# Shaping a minibinder for pseudoazurin

A histidine, flanked by a proline and a phenylalanine, sits at the heart of this site on pseudoazurin, a copper protein from Hyphomicrobiales. A 78-residue minibinder covers the site with three helices.

Target sequence: MGGSRAFAQDTSTGQASGAAAQTHEVQMLNKGSEGRPMQFEPAYLKIAPGDSVKFVATDKGHNSEAIPAMVPEGAETWKGKINEEITVTFDAEGIYGYKCAPHFGMGMVGLVQVGESPANLDAAETVKLPGKAKTRMAELIGQVGGAE

Starting binder: QSAALEAYVAERFIRLDQIIAEAGLEKEVQEPFRKFADEMQRKAAEREDDGEEAEERDMLAWLNFLQAVTAEALAKKQ

All structures and outcomes here are computed predictions that no experiment has verified. Each design mutates the working design, the best binder so far, and is compared with it. Residues belong to the binder unless marked as the target's.

## Design 1: E26G

Problem: E26, in helix 2, rests against target I82 and hydrogen-bonds to target N83. Is E26G predicted to be better, worse or a tie?

Solution: Worse, so E26 stays. Glycine only grazes target I82 and loses the hydrogen bond, which suggests that this loop needs a side chain long enough to reach it.

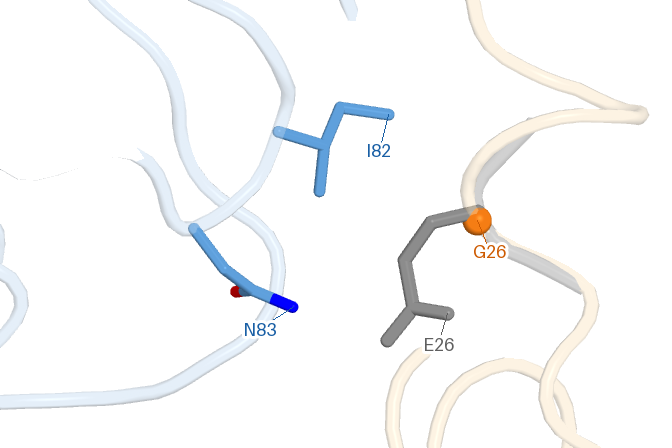
E26G beside target I82 and N83, with the old side chain gray, the new one orange and target residues blue. Each close-up shows one of several predicted models, with close polar atoms joined by dashes; the discussion ignores those that don't recur across predictions.

## Design 2: A21W/E55Y

Problem: A21, in helix 1, has no lasting target contact. E55, in helix 3, touches target G131 and hydrogen-bonds to target T135. What does A21W/E55Y do to predicted affinity?

Solution: It lowers it, and both mutations are dropped. W21 reaches target K60, Y55 keeps only the target G131 contact, and Q41 leaves target L129. Either bulky ring could be responsible.

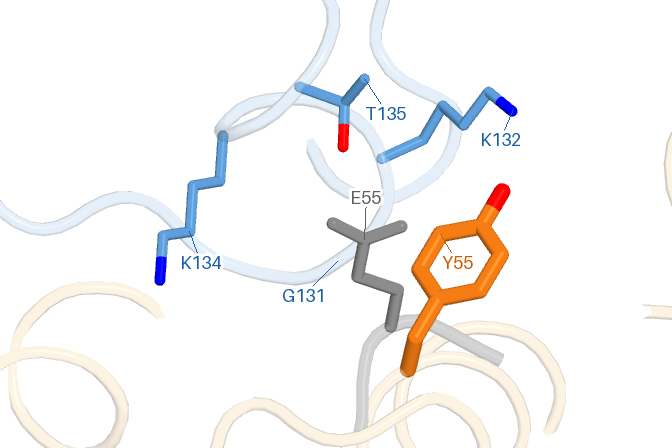
E55Y with target G131, K132, K134 and T135.

## Design 3: V29K

Problem: V29, in helix 2, just brushes target I82. Is V29K expected to keep, gain or lose binding?

Solution: It is likely to lose a great deal, so V29 stays. The variant cannot be placed reliably on the target. A long, charged side chain may disrupt packing within the binder or beside the greasy isoleucine.

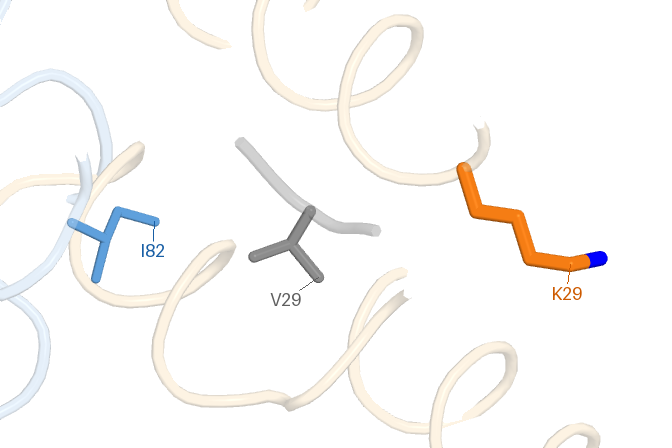
V29K near target I82, with the variant laid onto the earlier design's pose.

## Design 4: F13S/E26Y

Problem: F13, in helix 1, lies against target H103 and M106, while E26 meets target I82 and N83. Does F13S/E26Y retain, exceed or fall short of the working design's predicted binding?

Solution: It roughly retains it and is not adopted. S13 keeps only target M106, whereas Y26 spreads over target G61, I82 and N83. The tyrosine's packing may offset the missing ring at position 13.

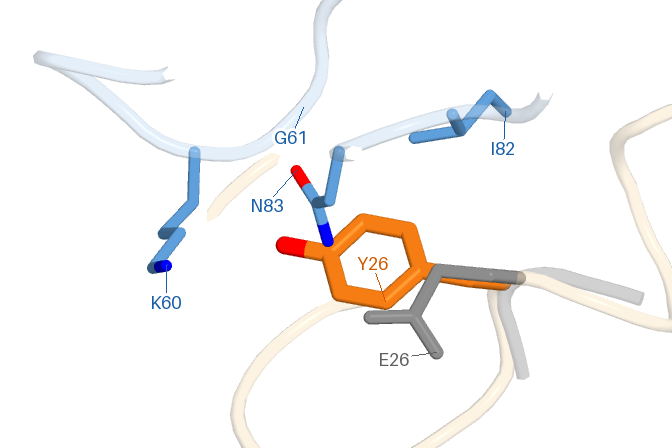
E26Y with target K60, G61, I82 and N83.

## Design 5: F33Y/E55R

Problem: F33, in helix 2, sits on target P102, and E55 meets target G131 and T135. Is the prediction for F33Y/E55R better, worse or a tie?

Solution: A tie, and neither mutation is kept. The binder shifts, bringing Y33 to target I82. R55 hydrogen-bonds to the backbone of target G105 but approaches the positive target K132. New salt bridges, from E6 to target K132 and D38 to target K79, may balance losses such as D17's hydrogen bond to target H103.

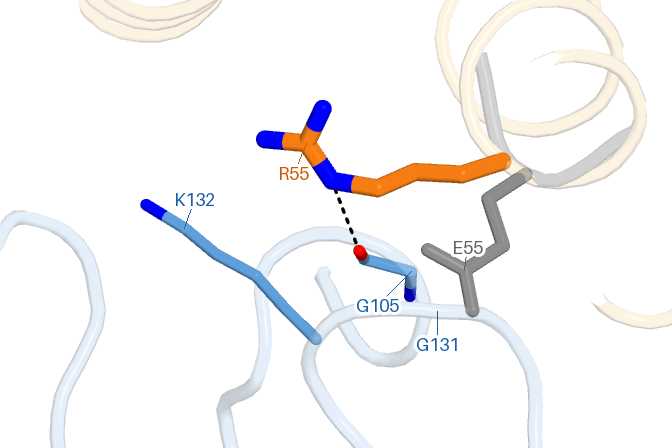
E55R with target G105, G131 and K132, the old binder laid onto the new pose.

## Design 6: F13Y

Problem: F13 covers target H103 and M106. What does F13Y do to modelled affinity?

Solution: It raises it, and F13Y enters the working design. Tyrosine keeps the same partners, so local contacts do not explain the gain. Changes along helix 2 may contribute: A37 reaches target A101, and D38 forms a salt bridge with target K99, though it also nears the negative target E65.

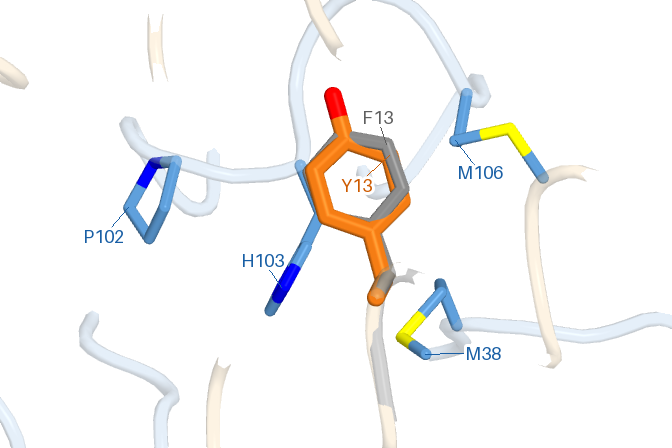
F13Y with target M38, P102, H103 and M106.

## Design 7: R34V/L66H

Problem: R34, in helix 2, touches target E65 and the like-charged target K79. L66, in helix 3, leans on target P102. Should we expect R34V/L66H to keep, gain or lose binding?

Solution: It is likely to gain, and both mutations carry forward. V34 still contacts target K79, H66 skims target P102 and H103, and E6 forms a salt bridge with target K132. Relief of charge repulsion is a plausible reason, but neither mutation is tested alone.

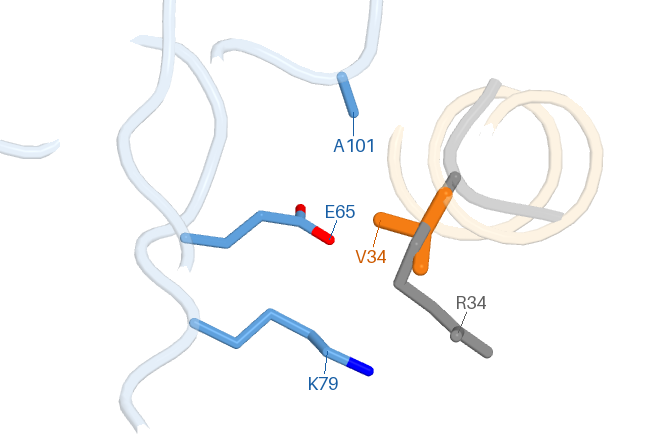
R34V with target E65, K79 and A101.

## Design 8: V9W/A37W

Problem: V9, in helix 1, touches target M106, and A37, in helix 2, touches target A101. Does V9W/A37W retain, exceed or fall short of the working design's computed binding?

Solution: It falls far short and is discarded. W9 extends to target K132 and W37 meets target F104, while Y13 loses target M38 and V34 loses target K79. One or both tryptophans probably crowd a close-fitting surface.

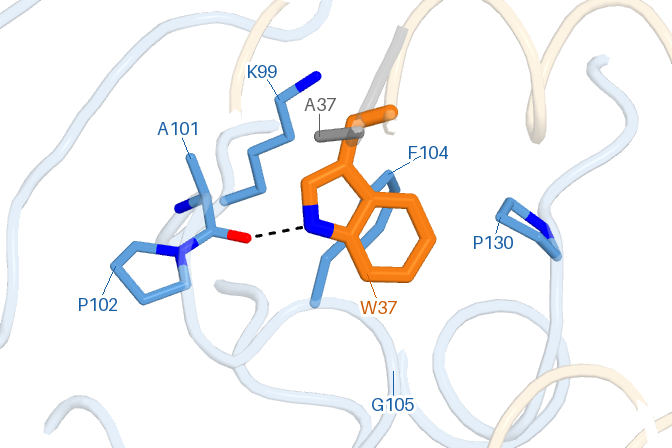
A37W with target K99, A101, P102, F104, G105 and P130.

## Design 9: E55N

Problem: E55 now forms a salt bridge with target K132, besides meeting target G131 and T135. Is E55N predicted to be better, worse or a tie?

Solution: A tie, so E55 remains. Asparagine keeps only target G131, from which D58 withdraws. The glutamate's salt bridge and hydrogen bond seem to add little, perhaps because water competes for them.

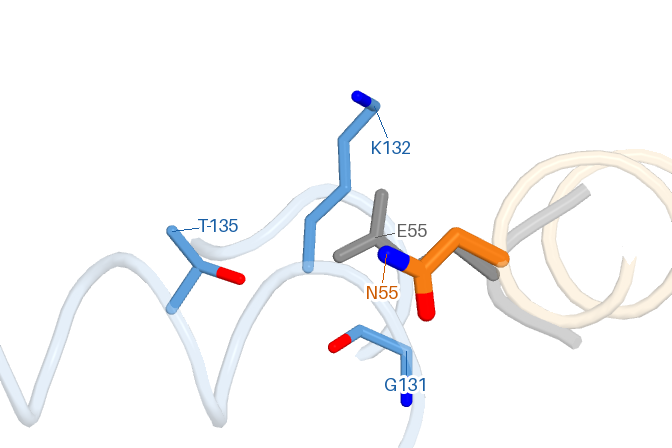
E55N with target G131, K132 and T135.

## Design 10: A44R

Problem: A44, in helix 2, nestles against target P130. What does A44R do to predicted affinity?

Solution: It lowers it, so A44 stays. Arginine runs along target K128, L129 and P130, and A45 loses target K128. Placing a positive charge near target K128 and K134 probably outweighs the added packing.

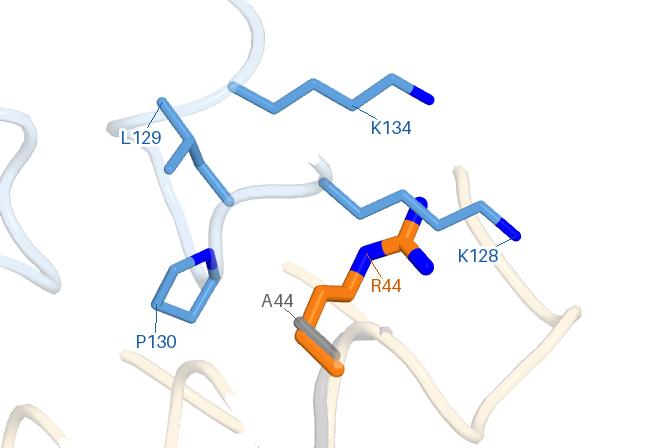
A44R with target K128, L129, P130 and K134.

## Design 11: A44G/A45R

Problem: A44 touches target P130, and neighbouring A45 touches target K128. Is A44G/A45R expected to keep, gain or lose binding?

Solution: It is likely to lose heavily, and both alanines stay. The new residues scarcely reach target K128, while M40 loses target P130 and Q41 loses target L129. Glycine may loosen the helix, and the target lysine may repel arginine.

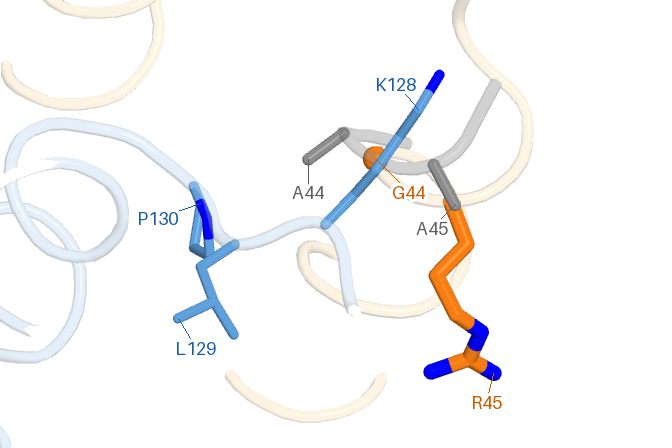
A44G/A45R with target K128, L129 and P130.

## Design 12: I14E/D50M

Problem: I14, in helix 1, contacts target N30 and M38. D50, in a loop, forms a salt bridge with target K134. Does I14E/D50M retain, exceed or fall short of the working design's predicted binding?

Solution: It falls far short and is dropped. E14 loses target M38, and M50 touches target K134 without pairing charges. Lost hydrophobic packing, the lost salt bridge or both could account for this.

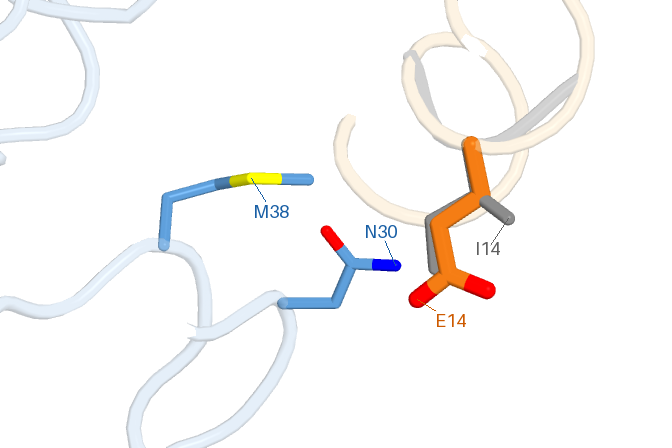
I14E with target N30 and M38.

## Design 13: H66I

Problem: H66 makes only glancing contact with target P102 and H103. Is the prediction for H66I better, worse or a tie?

Solution: Far worse, so H66 stays. Isoleucine has no persistent target contact, and in helix 1, Y13, I14 and D17 lose target M38, N30 and G61 respectively. The histidine's light contacts do not explain so large a drop, and the effect may run through the packing between helices.

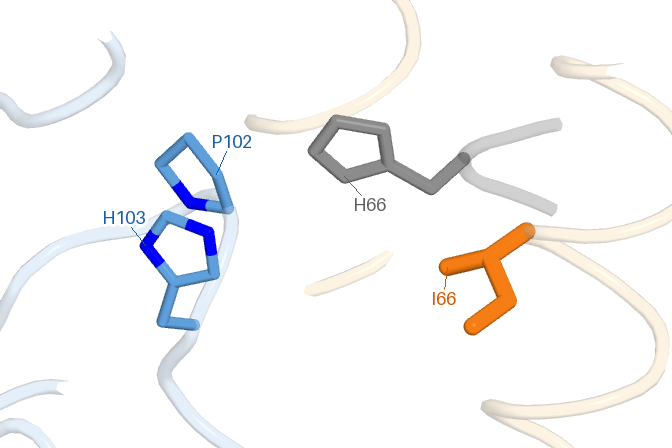
H66I with target P102 and H103.

## Design 14: A10M/W62D

Problem: A10, in helix 1, touches target P37. W62, in helix 3, lies against target F104, G105 and P130 and hydrogen-bonds to the backbone of target A101. What does A10M/W62D do to computed affinity?

Solution: It lowers it, and neither mutation is kept. M10 still touches target P37, but D62 reaches only target G105, bonding to its backbone. A small acid probably suits this nonpolar patch poorly, although A10M may share the blame.

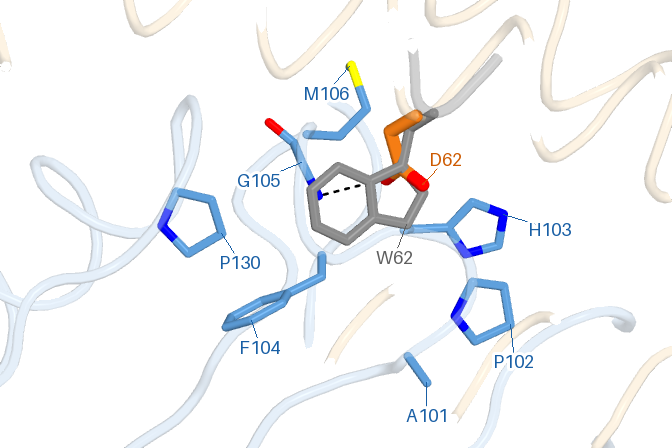
W62D with target A101 through M106 and P130.

## Design 15: Y13F/W62F

Problem: Y13 contacts target M38, H103 and M106, while W62 meets target A101, F104, G105 and P130. Should we expect Y13F/W62F to keep, gain or lose binding?

Solution: It is likely to gain, and this becomes the working design. F13 keeps target H103 and M106. F62 preserves the tryptophan's packing without its hydrogen bond, and A37 reaches target F104. The smaller ring at position 62 may fit more snugly, but no variant isolates it.

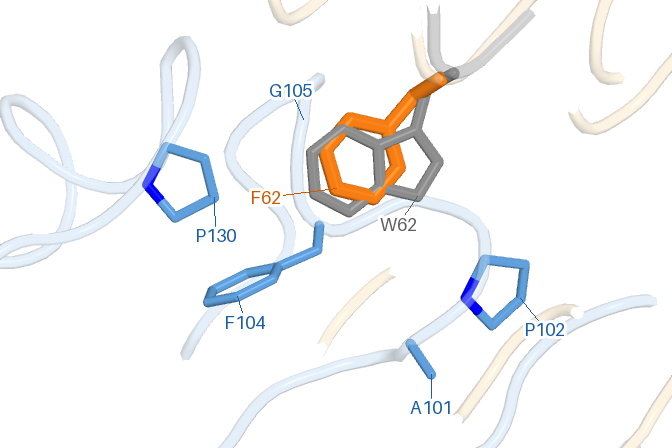
W62F with target A101, P102, F104, G105 and P130.

## Design 16: D17N/Q30T

Problem: D17, in helix 1, touches target G61 and hydrogen-bonds to target H103. Q30, in helix 2, lies along target K81 and I82, bonding to the latter's backbone. Does D17N/Q30T retain, exceed or fall short of the working design's modelled binding?

Solution: It retains it and is not adopted. Both hydrogen bonds survive, which may explain the tie. N17 adds bonds to target N30 and the backbone of target K60 without evident net benefit.

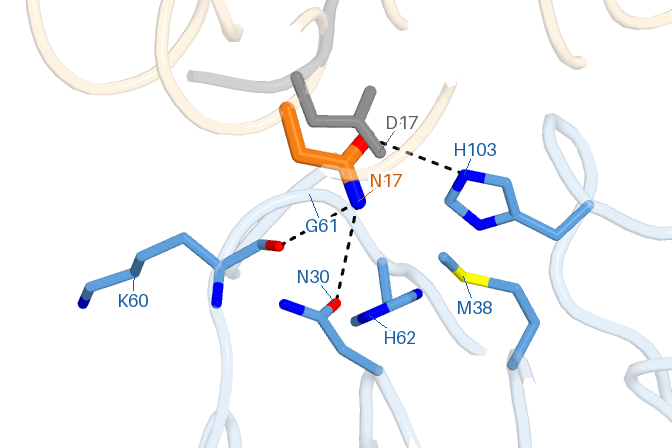
D17N with target N30, M38, K60, G61, H62 and H103.

## Design 17: M59L

Problem: M59, in helix 3, rests on target M106 and K132. Is M59L predicted to be better, worse or a tie?

Solution: A tie, so M59 remains. Leucine loses target K132 but keeps target M106, suggesting that either nonpolar side chain serves.

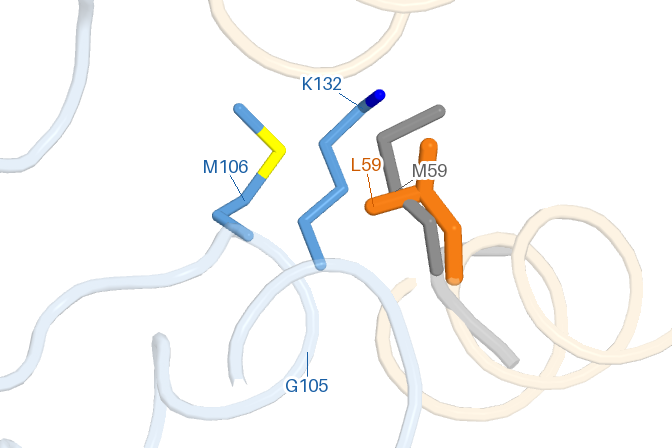
M59L with target G105, M106 and K132.

## What this target wants

The best overall is design 15, predicted to be far better than the start. It carries R34V/W62F/L66H, with position 13 back at phenylalanine.

Final binder: QSAALEAYVAERFIRLDQIIAEAGLEKEVQEPFVKFADEMQRKAAEREDDGEEAEERDMLAFLNFHQAVTAEALAKKQ

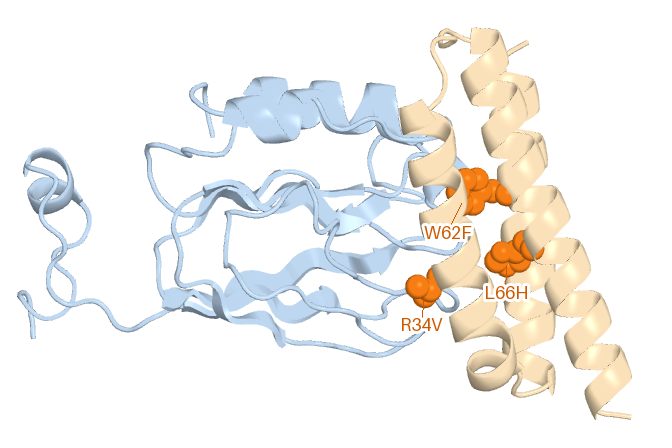
The final complex, with the target pale blue, the binder pale orange and side chains that differ from the start as orange spheres.

The predictions favor a largely nonpolar centre: an aromatic ring at position 13 against target H103 and M106, phenylalanine at 62 against target F104 and P130, and isoleucine at 14 against target M38. Around it, they favor a side chain at 26 that reaches target I82 and N83, and hydrogen-bonding groups at 17 and 30. Valine at 29 and histidine at 66 appear important despite little direct contact, whereas positions 55 and 59 tolerate some change.

Near the target's lysines, the predictions favor neutral or acidic residues, as in V34, A44, A45 and D50. They argue against arginine or glycine beside target K128, tryptophans at 9 and 37, and charges at 14, 29 and 62. Several of these preferences rest on paired mutations, so the clearest things to avoid are glycine at 26, lysine at 29, arginine at 44 and isoleucine at 66.